Sequence variants of a minibinder against a bacterial L,D-transpeptidase catalytic domain-containing protein

Target sequence: MVVHLSEQKAYFYKGKRLVGESTVSTGKPGFSTPPGRYHVISKDRNHVSSEFGDYVDDYGNIVRSNVDARKDPQPRGTRFDGARMPYCMHFNGGYAMHEGYVPRYAASHGCIRVPKGMAQHFFDASPEGMPVIVRE

Starting binder sequence: RRLVAIGPYSLEEYRARGLDVYEDDDGAFAARFTIDDPSIPPAYFVEQLDDDRAIVYYLHGDRSYRIELRVEPQ

Computed backbone of the complex, before any changes:
């Protein structure tokens, strides 16, 4: 798989044959997805983030949205509600590819978002160890 | 050999809608978008089932669709 950051597109190959193409949304300025040659490390169909999510009260109301649990203090009487990351494939430490909102520009905190309806196909066709190349 | 779509539209009708589905130089199924619509994220995935059959998944708007393809002898 080859991700072109300047294009905000992912190209899926089987050998040399291009079999898939999708717009993606990668890390925004200040949170840029790092270029490099990686591999699929782990796969989780129903991943829940331990770092990003919301602080919610006992009634499920969102007290603070867009939380980075490493940086944002937890208000009293709240719990951390981790973001759902369907079809998640980690490729470089905490960096992953997963289903998410794709606004046609880099908007994430570093992960590669794939549109609903494509993320599953990329996930199902990607064995652990498959090359993931991120380039400009 | 001849590539055909199984379903409500022919390959020419898909092409007119901006999705070109074809056989590449090695005889494998391929697809590409031919219309740049900024309201539709360009996304497709070709699942080859066997030498003569494939499924093309594609996005249009916020929905996903599929095209079943077969090869017929000439």
């Amino acid at each position: 798989m080859v991700v072109h950051l300047s294009e905000q597109k992912a190209y899926f190959y089987k050998g040399k044959r291009l079999v898939g193409e999708s717009t993606v949304s990668t890390g925004k300025p200040g949170f840029s997805t790092p270029p490099g040659r990686y591999h699929v490390i782990s796969k989780d169909r129903n991943h829940v983030s331990s770092e990003f999510g919301d602080y919610v009260d006992d009634y499920g109301n969102i007290v603070r949205s867009n939380v980075d649990a490493r940086k944002d203090p937890q208000p009293r009487g709240t719990r951390f509600d981790g973001a759902r990351m369907p079809y998640c494939m980690h490729f470089n430490g905490g960096y992953a590819m997963h289903e998410g909102y794709v606004p046609r520009y880099a908007a994430s905190h570093g992960c590669i978002r794939v549109p609903k309806g494509m993320a599953q196909h990329f996930f199902d066709a990607s064995p652990e160890g498959m090359p993931v190349i991120v380039r400009e | 050999r001849r590539l055909v779509a199984i379903g409500p539209y022919s390959l020419e009708e898909y092409r007119a809608r901006g999705l070109d589905v074809y056989e590449d130089d090695d005889g494998a199924f391929a697809a590409r978008f031919t219309i740049d619509d900024p309201s539709i994220p360009p996304a497709y995935f070709v699942e080859q089932l066997d030498d003569d059959r494939a499924i093309v998944y594609y996005l249009h708007g916020d929905r996903s669709y599929r095209i079943e393809l077969r090869v017929e002898p000439q």

All structures and outcomes were computed, with the effect of each sequence change inferred from a predicted model of the interface rather than measured.

The first variant carried A43E, F45Y and Y57L, which the model indicated would greatly diminish binding. In the starting binder, Ala43 lay against target Ser22 and Met118, Tyr57 against target His121, and Phe45 in a largely nonpolar patch formed by target Phe12, Val19, His121, Phe122 and Ala125. Added charge and a hydroxyl may have suited these surfaces poorly, but the variant could not be placed reliably. The starting design remained the parent.

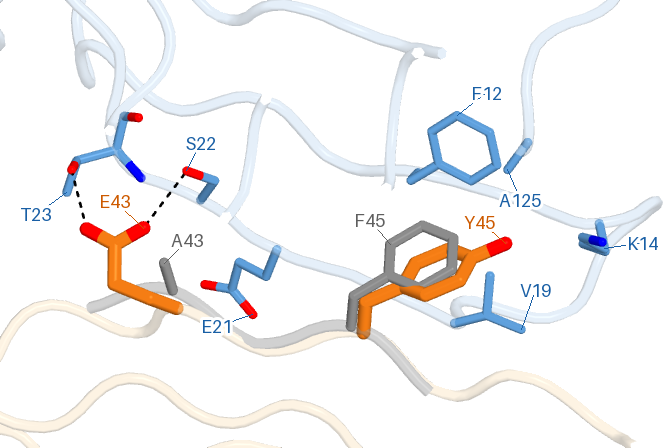
F45Y and A43E near target Phe12, Val19, Ser22 and Ala125, with old side chains in gray, new ones in orange and target residues in blue. Each close-up shows one of several predicted models, with close polar atoms joined by dashes; a bond that most other predictions lack is treated as absent in the text.

For A16D, P41A and Y44F, predicted affinity improved on the parent's, and all three were carried forward. Binder Phe44 lost the tyrosine's side-chain hydrogen bond to target Glu21 but kept the backbone pairing and the packing on Gly20 and Glu21, suggesting that the hydroxyl was dispensable. Binder Asp16 and Ala41 made no persistent contact. Elsewhere, binder Val46 packed on target Val19 and the Phe29 backbone bonded to target Arg17, while Asp37 and Ile40 lost backbone bonds to target Arg104. No single replacement could be credited.

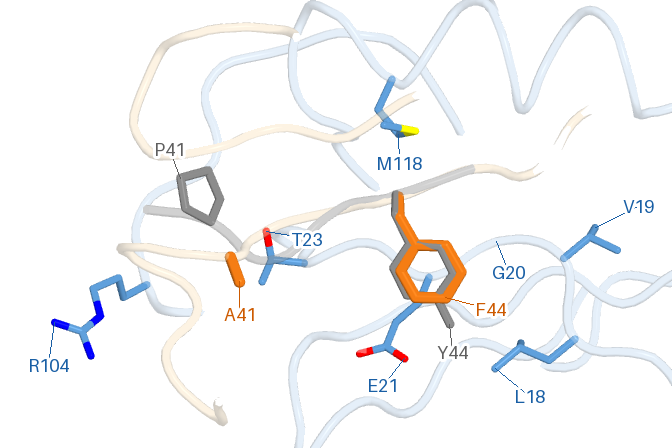
Y44F and P41A near target Gly20, Glu21, Thr23 and Arg104.

Grafting F33L, S39R, P42S and A43G onto the parent greatly improved its modelled grip, and this variant became the parent. Binder Leu33 packed on target Glu21, which the phenylalanine had only grazed. Ser42 kept the backbone pairing with target Thr23 and added a hydrogen bond to it, plausibly because serine has the backbone NH that proline lacks. Gly43 gave up most packing on target Ser22 and Met118, perhaps letting the strands settle together. Arg39 stayed marginal to target Arg104, and the bond from Phe29 to target Arg17 disappeared.

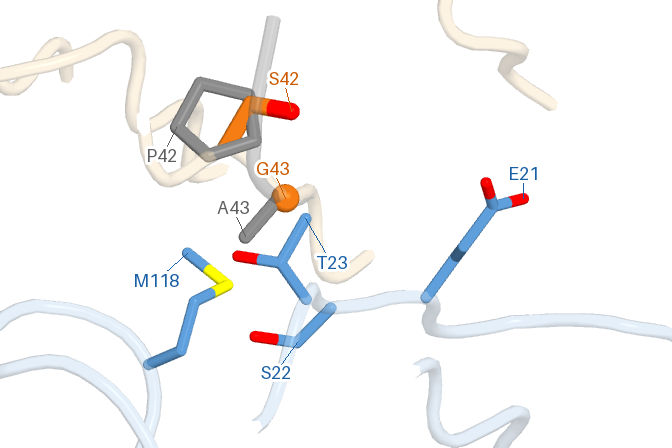
P42S and A43G near target Glu21, Ser22, Thr23 and Met118.

The set F44A, F45I and L59T underperformed the parent in predicted binding and was not kept. Binder Ala44 preserved the backbone pairing with target Glu21 but no longer covered Val19, Gly20 and Glu21. Ile45 stayed in the nonpolar patch, gaining target Met118 and losing Ala125, while Thr59 exchanged target Pro115 for Gly117. The smaller side chains probably buried less surface.

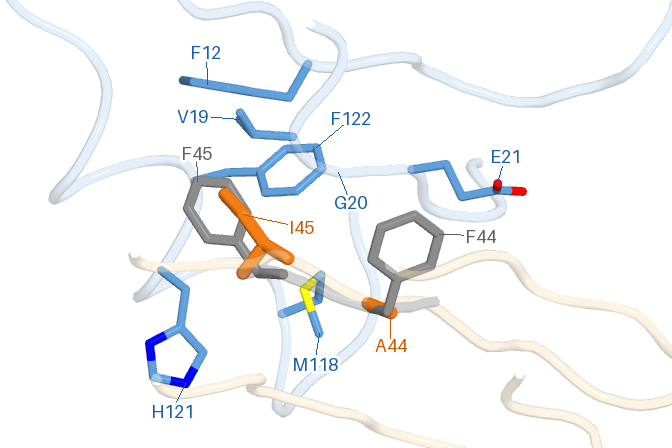
F45I and F44A near target Phe12, Val19, Glu21 and Phe122.

According to the model, F45E, Y57V and L59F together weakened binding sharply. Binder Glu45 hydrogen-bonded to and packed on target His121 but abandoned the rest of the patch, as might be expected of a charge that is costly to bury. Val57 still touched target His121, and Phe59 shifted from target Pro115 toward Gly117 and His121. New contacts, including a salt bridge from binder Asp37 to target Arg104, did not compensate, and the parent was retained.

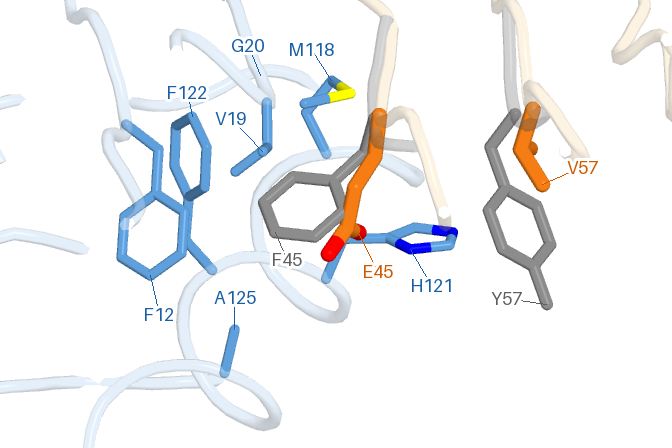
F45E and Y57V near target Phe12, Val19, His121 and Phe122.

With P38N, S42E and L59I, predicted affinity declined from the parent's. Binder Glu42 lost the serine's hydrogen bonds to target Thr23, loosening one end of the strand pairing, which seemed the likeliest cause. Asn38 lost a faint contact with target Arg104, whereas Ile59 kept target Pro115 and Met118 and added Gly117. Binder Asp24, Phe29 and Ala30 gained contacts with target Arg17, but the set was not adopted.

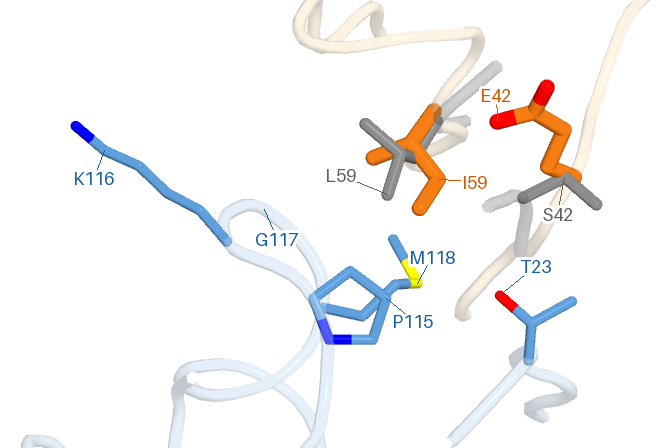
L59I and S42E near target Thr23, Pro115, Gly117 and Met118.

Introducing D24G, F45W and Y57R greatly loosened the predicted grip, leaving the parent in place. Binder Asp24 had only brushed target Arg17, whereas Phe45 and Tyr57 had both packed on target His121. A bulkier ring beside a new positive charge may have disturbed that region, but the model gave no dependable arrangement in which to check this.

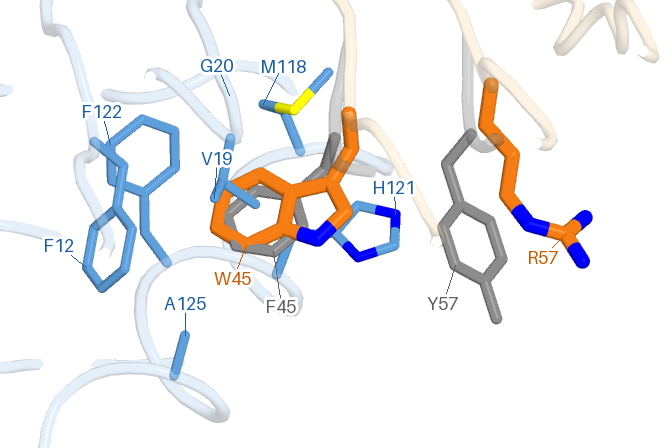
F45W and Y57R near target Phe12, Val19, His121 and Phe122.

The combination L33R, A41G, G43V and Y57H fell far below the parent in computed binding and was discarded. Binder Arg33 only skimmed target Glu21 despite their opposite charges, and Gly41 lost the packing that alanine had by then made on target Val102. Val43 packed on target Ser22 and Met118 while binder Leu59 lost Met118, suggesting that the branched side chain displaced its neighbor. New hydrogen bonds, including one from binder His57 to target His121, did not offset the losses.

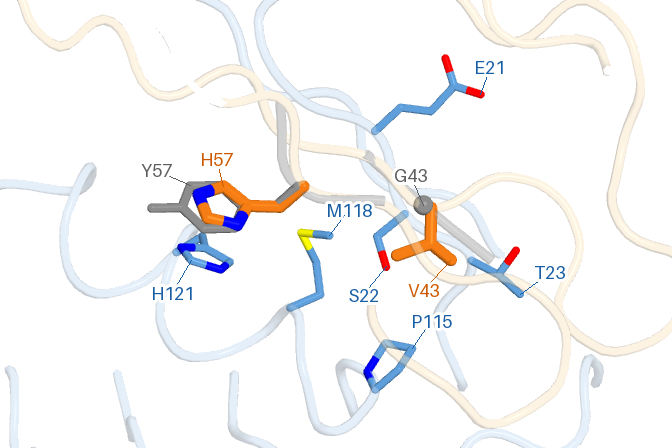
G43V and Y57H near target Ser22, Met118 and His121.

The model suggested that S42H, F45L and V46W would severely reduce binding, and they were not kept. All three lay on the binder strand that paired with the target, where Ser42 had bonded to target Thr23, Val46 to target Val19, and Phe45 had filled the nonpolar patch. No reliable complex emerged, so the contacts could not show which replacement mattered.

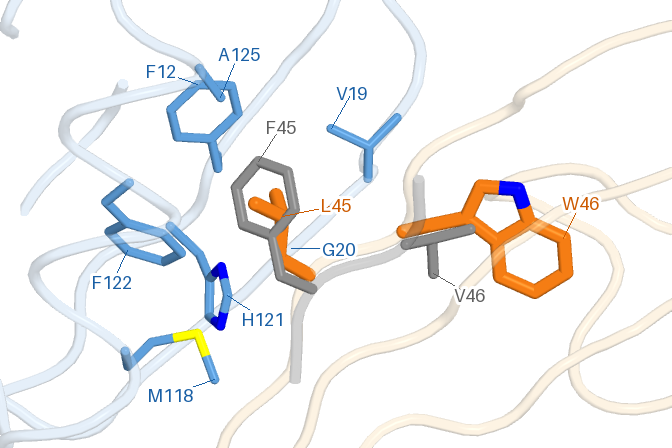
F45L and V46W near target Phe12, Val19, Gly20 and His121.

For A28R, I40V and F44L, predicted affinity was about the same as that of the parent, which was retained. Binder Leu44 lost target Val19 but kept the packing on Gly20 and Glu21 and the backbone pairing, so an aromatic ring appeared unnecessary there. Val40 kept a backbone bond to target Arg104 that had reappeared in the parent. Arg28 still packed on target Arg17, with no evident net penalty from the neighboring like charges.

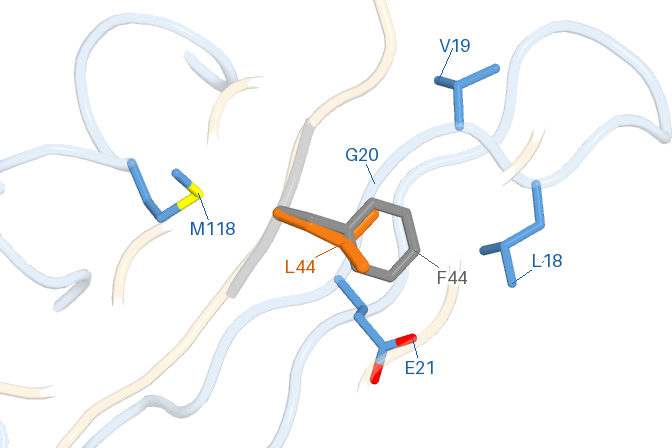
F44L near target Val19, Gly20 and Glu21.

Placing A28D, L33H and D36W on the parent markedly weakened its modelled hold, and the variant was dropped. Binder Ala28 had packed on target Arg17, Leu33 had packed on target Glu21, and Asp36 had formed a salt bridge with target Arg104. None of the new residues made a lasting contact, not even Asp28 with the oppositely charged arginine. These peripheral contacts may have mattered collectively.

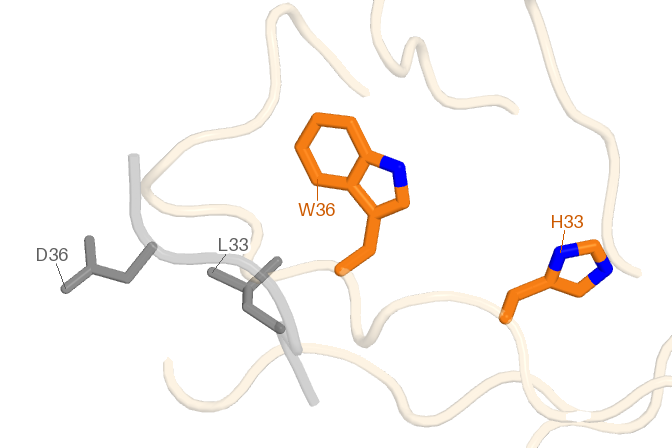
L33H and D36W, with the old binder laid onto the new pose and no target residue close enough to be drawn.

The set L3I, Y9L and A41N outperformed the parent in predicted binding and replaced it. Binder positions 3 and 9 made no steady target contact before or after. Asn41 kept the alanine's packing on target Val102, added Pro115, and hydrogen-bonded to Thr23 and the Val102 backbone. Its short amide, able to donate and accept hydrogen bonds, was the most plausible source of the gain, although it was not tested alone. Binder Phe44 also extended its packing to target Leu18.

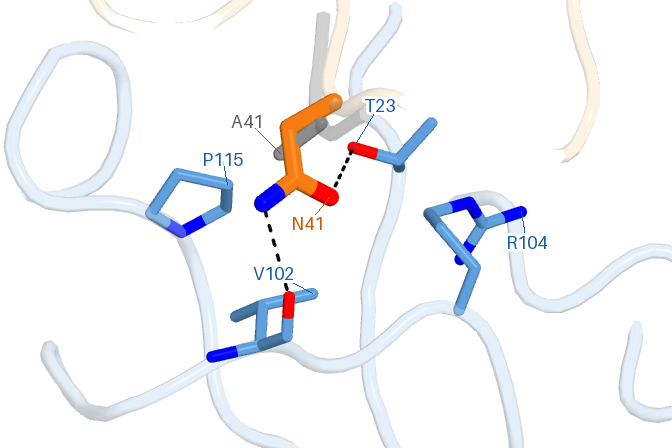
A41N near target Thr23, Val102 and Pro115.

By the model's account, D24T, L33F, R39V and N41L greatly diminished binding, so the parent stood. Binder Leu41, which has no polar side-chain group, lost all of the asparagine's contacts. Thr24 reduced a salt bridge with target Arg17 to simple packing, Phe33 left target Glu21, and Val39 lost a slight contact with target Arg104. Binder Ala28 and Phe45 also lost target Arg17 and Val19, respectively, suggesting a broader shift.

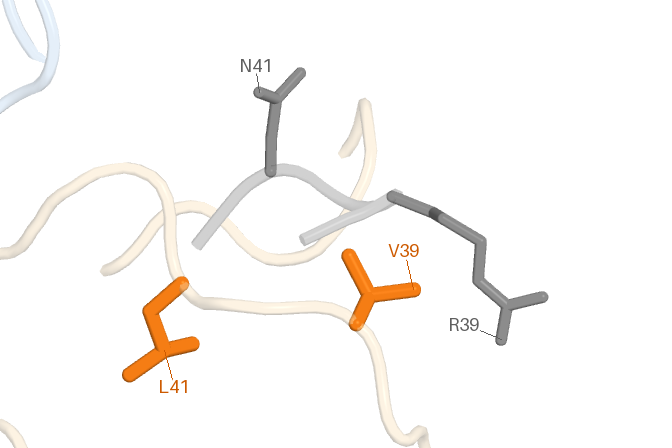
N41L and R39V, with the old binder laid onto the new pose and no target residue near enough to be shown.

With A28W, N41E, G43V and F45W, expected affinity dropped far below the parent's, and none was carried forward. Binder Glu41 kept only the packing on target Pro115, consistent with a carboxylate being unable to donate hydrogen bonds as the amide could. Trp28 still lay on target Arg17, and Trp45 kept the whole patch and added target Met118. Val43 packed on target Ser22, Pro115 and Met118 while binder Leu59 lost Pro115, again hinting at crowding.

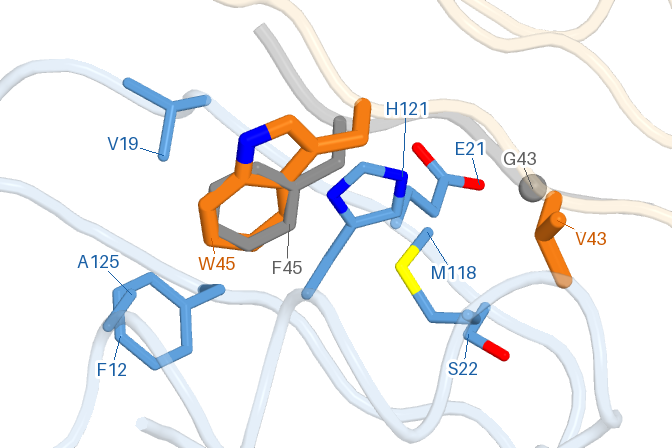
F45W and G43V near target Phe12, Val19, Ser22 and Met118.

Grafting D26W, R39W, G43Q and F45Y onto the parent loosened its predicted grip, and the set was not adopted. Binder Trp26 traded a salt bridge with target Arg17 for packing on Lys16, and Trp39 remained marginal to target Arg104. Gln43 hydrogen-bonded to target Ser22 and the Lys116 backbone, but binder Asn41 and Leu59 both lost target Pro115. Tyr45 gained target Met118 while losing Gly20 and Phe122, perhaps because its hydroxyl changed how the ring sat.

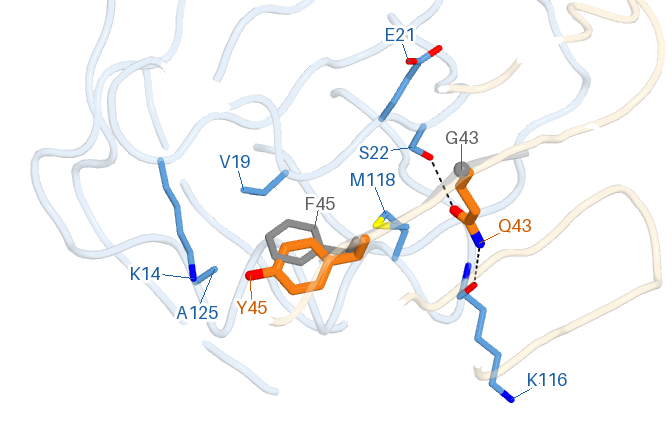
F45Y and G43Q near target Val19, Ser22, Lys116 and Met118.

The replacements A28L, R39L and F44P left computed binding far short of the parent's. Binder Pro44 kept packing and a backbone bond with target Glu21 but lost Leu18, Val19 and Gly20. Leu28 still touched target Arg17, while Leu39 made no stable contact. Proline fits poorly within a paired strand, and the resulting distortion may explain why binder Asn41 lost its side-chain bonds and Leu33 left target Glu21. New contacts from binder Ser42 to target Ser22 and Met118 did not make up for this.

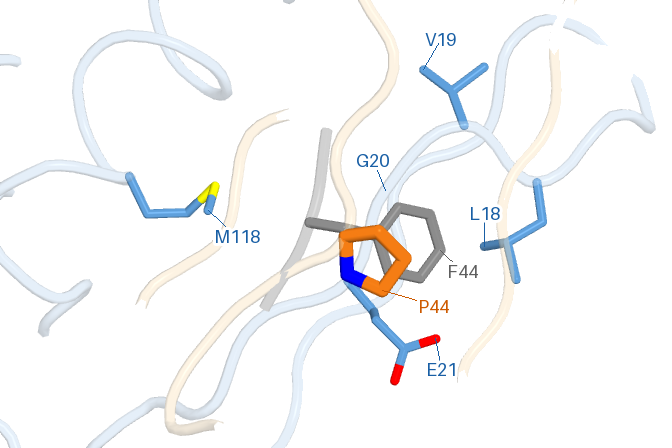
F44P near target Leu18, Val19, Gly20 and Glu21.

The best design was therefore the parent established by L3I, Y9L and A41N, which also carried A16D, F33L, S39R, P42S, A43G and Y44F. Its interface was modelled with confidence, and its predicted binding was far better than that of the starting design.

Final binder sequence: RRIVAIGPLSLEEYRDRGLDVYEDDDGAFAARLTIDDPRINSGFFVEQLDDDRAIVYYLHGDRSYRIELRVEPQ

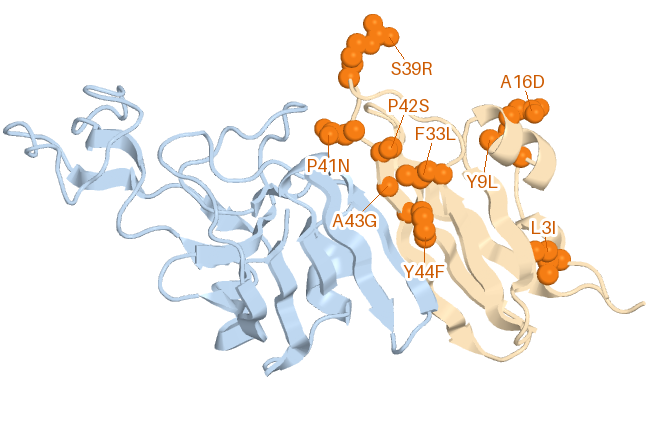
The whole final complex, with the target in pale blue, the binder in pale orange and side chains that differ from the start as orange spheres.

Overall, the predictions favored a binder strand whose residues 42, 44 and 46 paired through the backbone with target Thr23, Glu21 and Val19. They favored phenylalanine at binder position 45 in the patch around target Phe12 and Phe122, flanked by Tyr57 on target His121 and Leu59 on target Pro115 and Met118. The preferred binder residues along the strand and its preceding loop were asparagine at 41, bridging target Thr23 and Val102, serine at 42, glycine at 43, and a sizeable nonpolar residue such as phenylalanine or leucine at 44. At the periphery, binder Asp24 and Asp26 formed salt bridges with target Arg17, Ala28 packed on that arginine, and Leu33 packed on target Glu21.

The predictions disfavored variants that replaced binder Phe45, put larger residues at 43 or proline at 44, or removed the hydrogen bonds at 41 and 42. Because every variant combined several replacements, these preferences remained inferences about individual positions.